A helix that displays greasy side chains among acidic ones poses a double problem: a binder has to cover the nonpolar surface without stranding the neighboring carboxylates away from water or a polar partner. The site considered here, on a bacterial carrier domain-containing protein, was of this kind. All structures and binding effects below were predicted by a model, and experiments might show something different.

Target sequence: MKFKEEILKSLIADIFGVDAKSINEDTSIDTVDEWDSIKHLNLILALESEFDVTFSEQETVEILNYPLIVLTLKEHGIEFI

Starting design, a 68-residue minibinder: SLAGRISSLQKRIAAANRKIGGYEQIRDNGEIEEFEAKRQLWEDLKIARQQLEDELAETEAAYAAENN

In silico complex, binder last:
């Protein structure tokens, strides 16, 4: 399936309550103060529902930055344009 | 739209239920060590699910008011 990358950034920004333009390759649990464990799980659930994918437990605990989110979605068959 | 938001929230809750059920199955199968290693994730998922359910209830109430 093909998605605009801006849709992914908007989804992430909405979860953390930040500006979508601030989402970049440096965005991570370490650079976003609002990224706590509950919001992380809400992010996981949002990604699964919006992209129709199912993350393993390992993926759920490991996708803690923007590059890994993109990579993991690509591993599940998602393409970004 | 409120209807689109309701649909999105329902899908997220379904994803949460599936993940929570998977952890509960581990416990119900008697895999106690594995379940205890994941207990915090299971507890946090239930908190996240409750927040989604609360937001769904608010959104449903708003939708009903708009359509009455």

Two binder helices faced the site. On the first, R12 and A16 rested on target A46 and L45, K19 formed a salt bridge with target E48, and Y23 lay against target E57. On the second, K38 paired with that same E57, L41 and L45 met the target's own L41, D44 and I47 covered target I38, and Q51 hydrogen-bonded to target N42.

The first candidate combined the binder swaps R12I and L41Q. Per the model, they probably lowered affinity sharply. R12 had lain against target A46 and binder L41 against target L41, but now the binder could not be placed reliably. An amide facing a leucine was one plausible cost, although either swap could have been responsible.

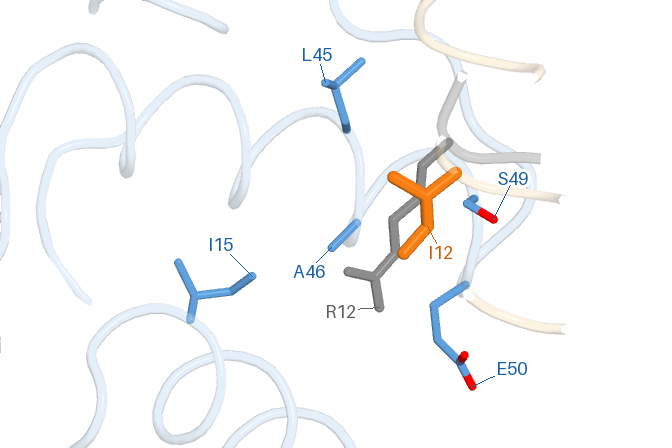
R12I near target L45, A46, S49 and E50, with the old side chain gray, the new one orange and target residues blue. These views use one predicted model apiece and draw its polar contacts as dashes; the text follows the consensus of the predictions, so the two can differ.

S8N, K19N and Y23Q likely made a much looser binder than the best design so far, by the prediction. S8 had no lasting contact, whereas K19 had held target E48 and the backbone of F55, and Y23 had leaned on target E57. No dependable arrangement emerged, perhaps because the two amides lacked the reach of lysine and the broad face of tyrosine.

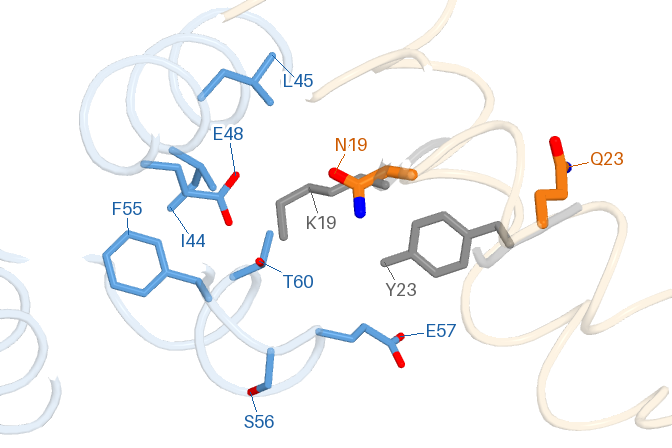
K19N and Y23Q, overlaid on the earlier pose, near target E48, F55 and E57.

Next came A16I with K38R, and the predicted call was greatly reduced binding. A16 had sat against target L45 and K38 had paired with target E57; where their replacements sat was uncertain. Since arginine kept the positive charge, crowding by the branched isoleucine seemed the likelier cause.

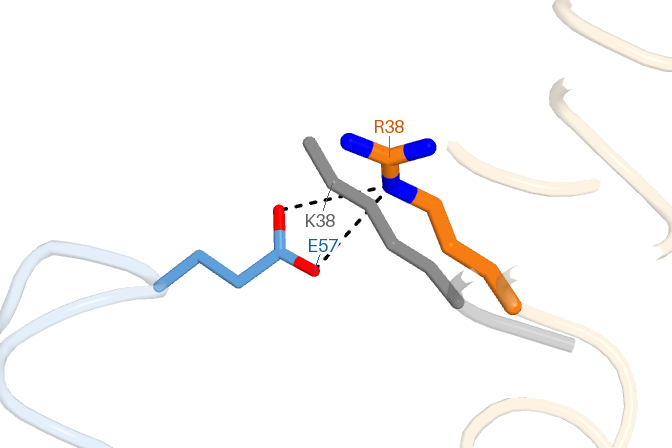
K38R beside target E57.

According to the model, A16L, R18F and L45M probably cut affinity steeply. Binder A16 and L45 had touched target L45 and L41, respectively, while R18 had no steady partner. The candidate found no convincing fit. Again a large side chain had replaced the methyl at position 16, suggesting limited room, though the other swaps may have contributed.

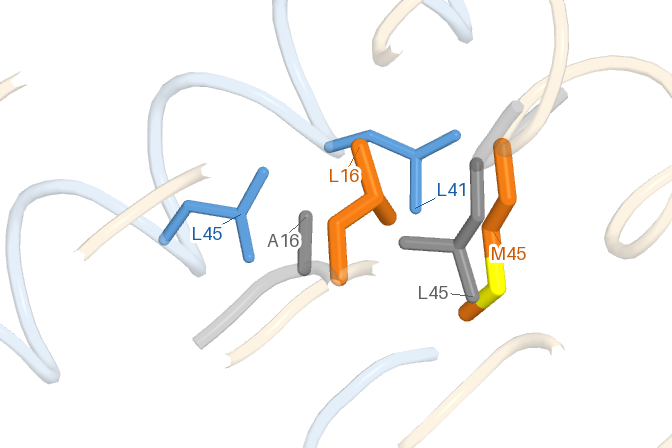
L45M and A16L with target L41 and L45.

With R12F, K19R and Y23N, the binder was expected to be far looser than the best design so far. The original residues had engaged target A46, E48, F55 and E57, and no trustworthy contacts could be assigned to the new ones. Keeping a positive charge at position 19 was apparently insufficient when two other contacts on that helix changed.

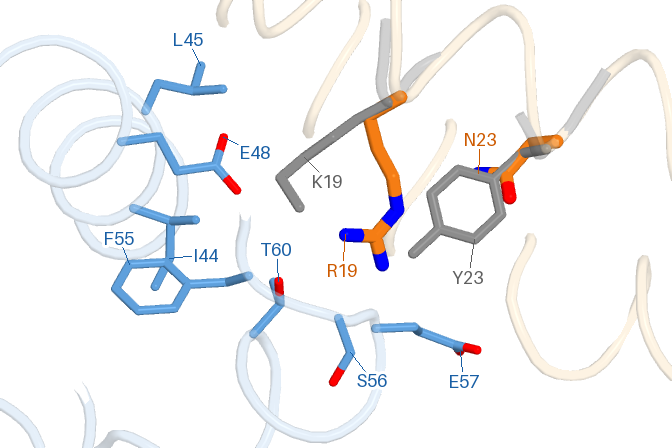
K19R and Y23N, superimposed on the earlier pose, near target E48, F55 and E57.

For K19S, Y23Q and K38R, the prediction was a large loss of binding. The binder moved to a different pose. In place of the old contacts with target E48, F55 and E57, S19 grazed target H40, T60 and V61, Q23 rested on V61, and R38 paired with target D30 and lay against L64. The new salt bridge evidently did not make up for what was lost.

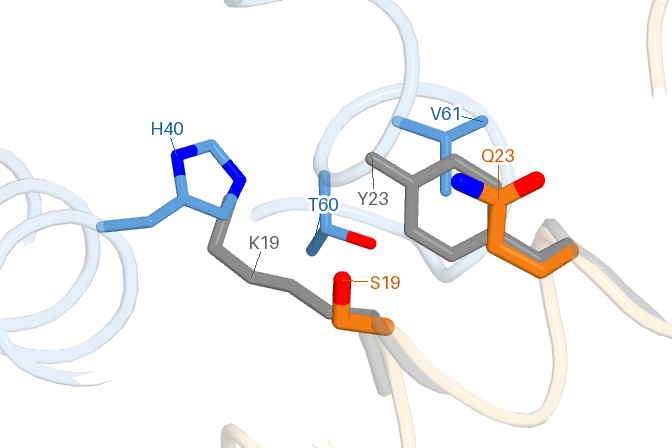
K19S and Y23Q near target H40, T60 and V61, with the old binder overlaid on the new pose.

Per the model, K19P with D44G probably weakened affinity greatly. This binder also sat differently. P19 met target I44 and T60 instead of E48 and F55, and G44 only brushed target S37, where aspartate had covered I38. Proline and glycine both tend to destabilize helices, so the damage may have gone beyond the lost contacts.

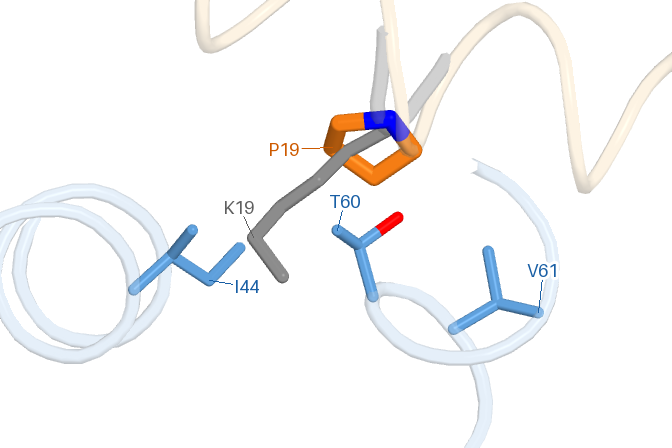
K19P near target I44, T60 and V61, with the old binder overlaid on the new pose.

R12L and Y23Q likely loosened the modelled binding a great deal. R12 had met target A46 and Y23 target E57, and without them the binder's position was unresolved. K19 was untouched, so that lysine apparently could not hold the first helix in place through both changes.

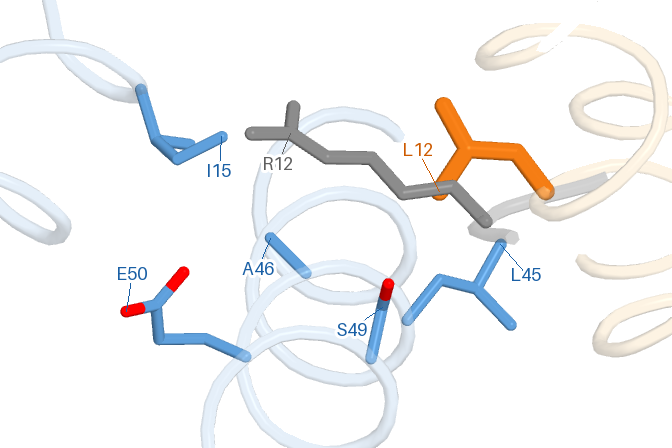
R12L among target I15, L45, A46, S49 and E50.

The following candidate carried K11H and R12V, and the predicted call was much weaker binding. K11 had only skimmed target S49, while R12 had rested on target A46; the new complex was too uncertain to read. Arginine's long stem and charged tip may have suited this spot, near target E50, better than a purely nonpolar group.

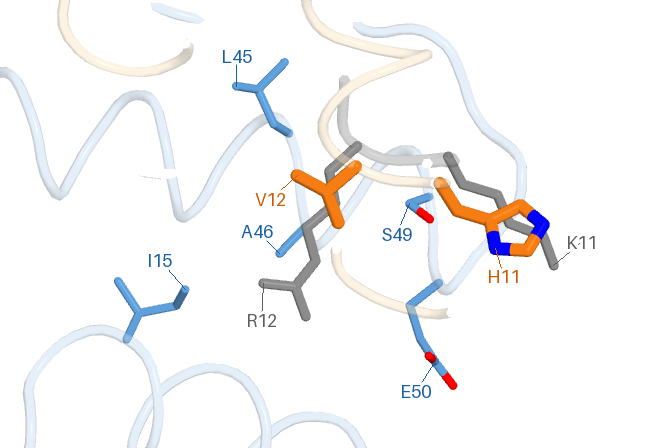
R12V and K11H near target A46, S49 and E50.

By the model's estimate, A16Q with K38R probably lowered affinity by a wide margin. No reliable placement showed what became of the contacts with target L45 and E57. Glutamine, like isoleucine and leucine, was much larger than alanine, which pointed tentatively to size as the problem at position 16.

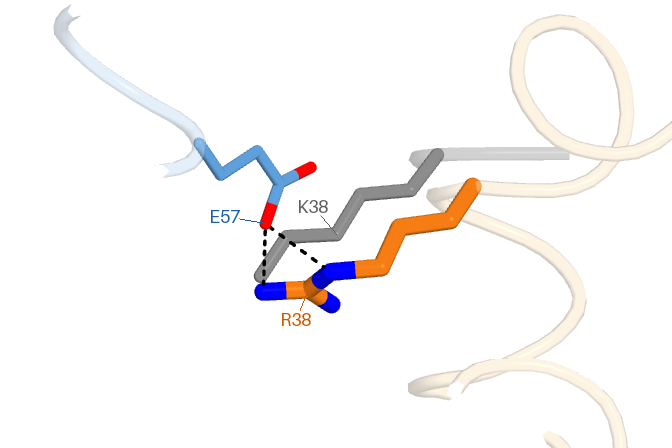
K38R and target E57.

R12N, R18H and A48L were predicted to make a far looser binder than the best design so far. R12 had touched target A46, R18 had no regular contact, and A48 had lightly met target I38, L41, N42 and L45. The model settled on no clear pose. Leucine may have overfilled that enclosed space, but losing R12 was an equally available explanation.

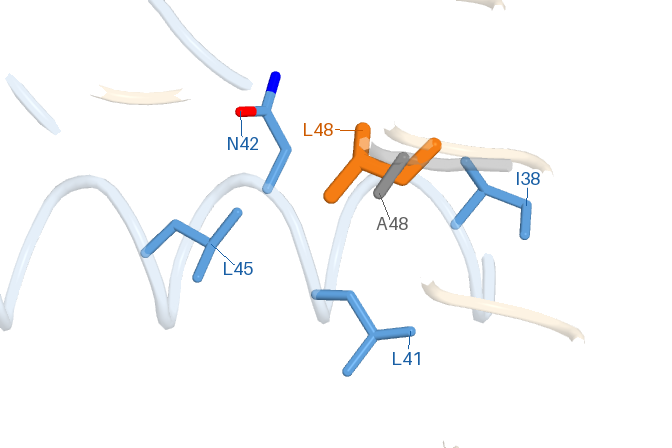
A48L among target I38, L41, N42 and L45.

Then came R18N with L45V, for which predicted binding fell sharply. Position 18 stayed out of steady contact, V45 still met target L41, and binder K19 and D44 even gained packing against target L45 and L41, respectively. The contacts did not explain this result.

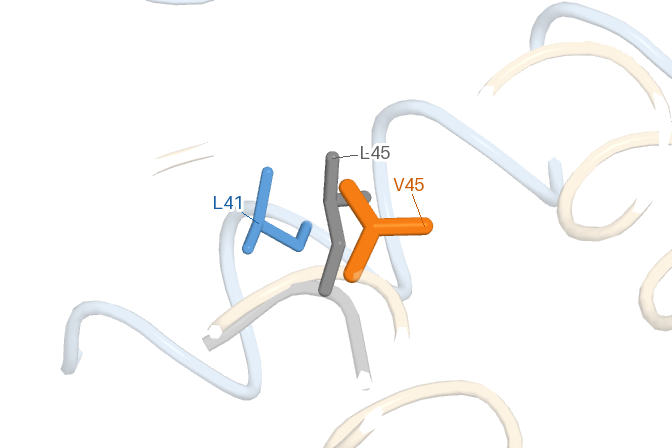
L45V beside target L41.

Per the model, K38R with E53I probably boosted affinity. R38 kept the packing and salt bridge that lysine had made with target E57, and position 53 had no steady contact before or after. Binder K19 gained contact with target L45 but lost its hydrogen bond to the F55 backbone. Arginine's flat guanidinium group may have paired better with the carboxylate, or I53 may have acted indirectly. The earlier losses involving K38R now seemed more likely due to its companions. Both swaps were carried forward.

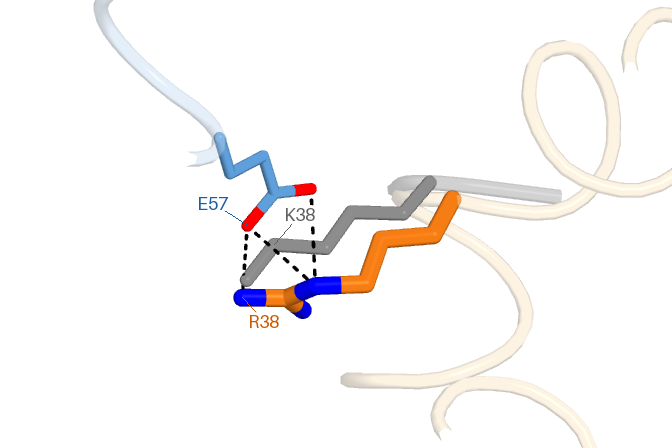
K38R next to target E57.

On that background, R38N and D44F likely made a much looser binder, as computed. N38 hardly reached target E57, and the salt bridge was gone. D44 had hydrogen-bonded to target S37 and covered I38; F44 spread over target S37, I38 and L41 without that bond. The added nonpolar contact seemingly could not repay the polar losses, even though K19 recovered its bond to target F55.

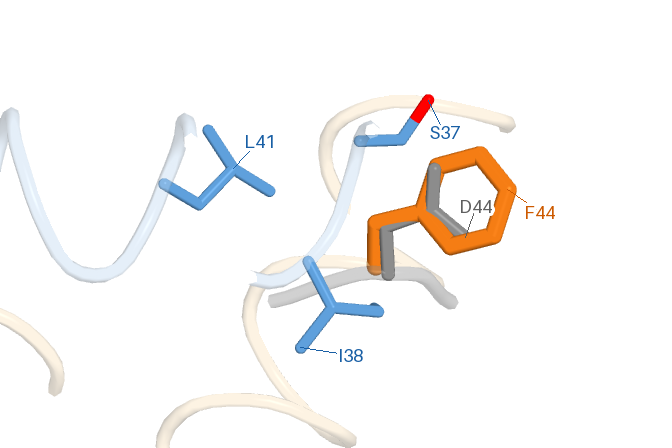
D44F with target S37, I38 and L41.

For L41G with L52K, the predicted call was severely reduced binding. Binder L41 had pressed against target L41, and L52 had lightly touched target N42 and L45. No credible complex resulted. Glycine may have left a gap and loosened the helix, while lysine could have brought a charge too near the nonpolar patch.

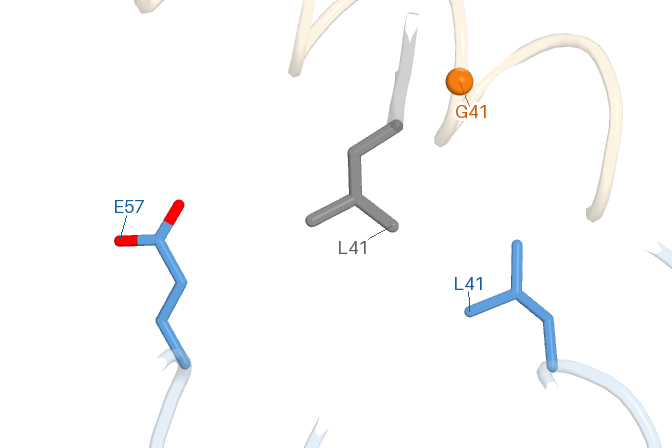
L41G, overlaid on the earlier pose, near target L41 and E57.

The model indicated that S7R, A15V and R39K probably raised affinity. Positions 7 and 39 had no lasting target contact in either form. A15 had only grazed target L45 and E48, whereas V15 settled against both and against S49, and binder Y23 gained a hydrogen bond to target E57. Valine filling spare room was the simplest reading, though it was not tested alone. All three swaps were kept.

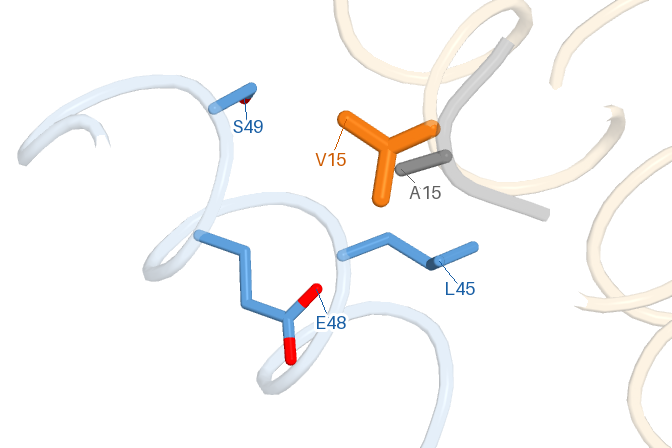
A15V with target L45, E48 and S49.

I32E and L41V likely made a tighter binder than the best design so far, by the prediction. Position 32 made no steady contact either way, and V41 only brushed target L41, against which leucine had packed. The contacts therefore did not account for the gain. Unlike glutamine and glycine, valine preserved a nonpolar side chain, which may be why it was tolerated. Both swaps were retained.

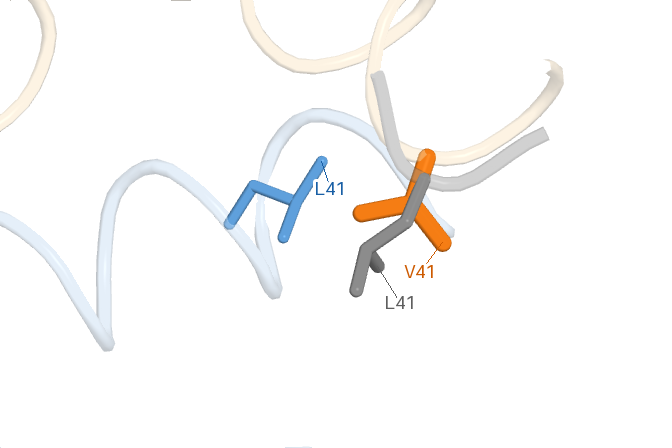
Binder L41V opposite target L41.

That candidate was the best overall, carrying S7R, A15V, I32E, K38R, R39K, L41V and E53I. It was predicted to bind far better than the start, and its interface was modelled with confidence.

Final design: SLAGRIRSLQKRIAVANRKIGGYEQIRDNGEEEEFEARKQVWEDLKIARQQLIDELAETEAAYAAENN

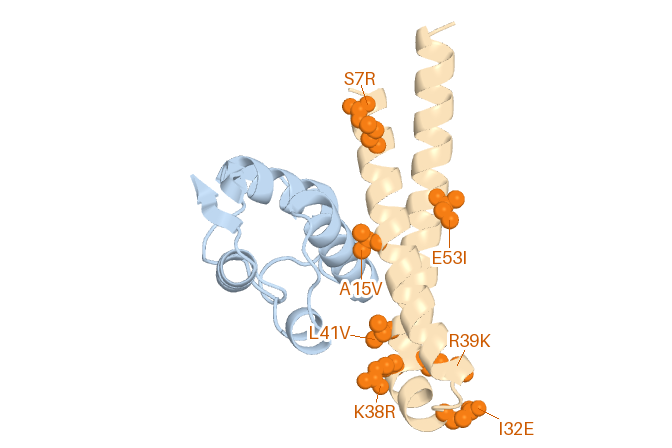
The final complex, with the target pale blue, the binder pale orange and side chains that differ from the start as orange spheres.

Overall, the predictions favored a closely fitted nonpolar center with positive charges around it. In the center, binder V15 and A16 covered target L45, binder L45 met target L41, and I47 and D44 lay on target I38, with Q51 hydrogen-bonding to target N42. Around it, binder K19, R38 and R5 paired with target E48, E57 and D14, Y23 hydrogen-bonded to E57, and K11 and R12 rested on target S49 and A46.

Because swaps always came in groups, the preferences at single positions remained inferences. The predictions favored long basic side chains at binder positions 12, 19 and 38, tyrosine at 23, aspartate at 44, leucine at 45, valine at 15 and 41, and alanine at 16 and 48. They argued against adding bulk at those two alanines, putting proline or glycine in the contacting helices, and trading the partners of target E48 and E57 for short neutral side chains.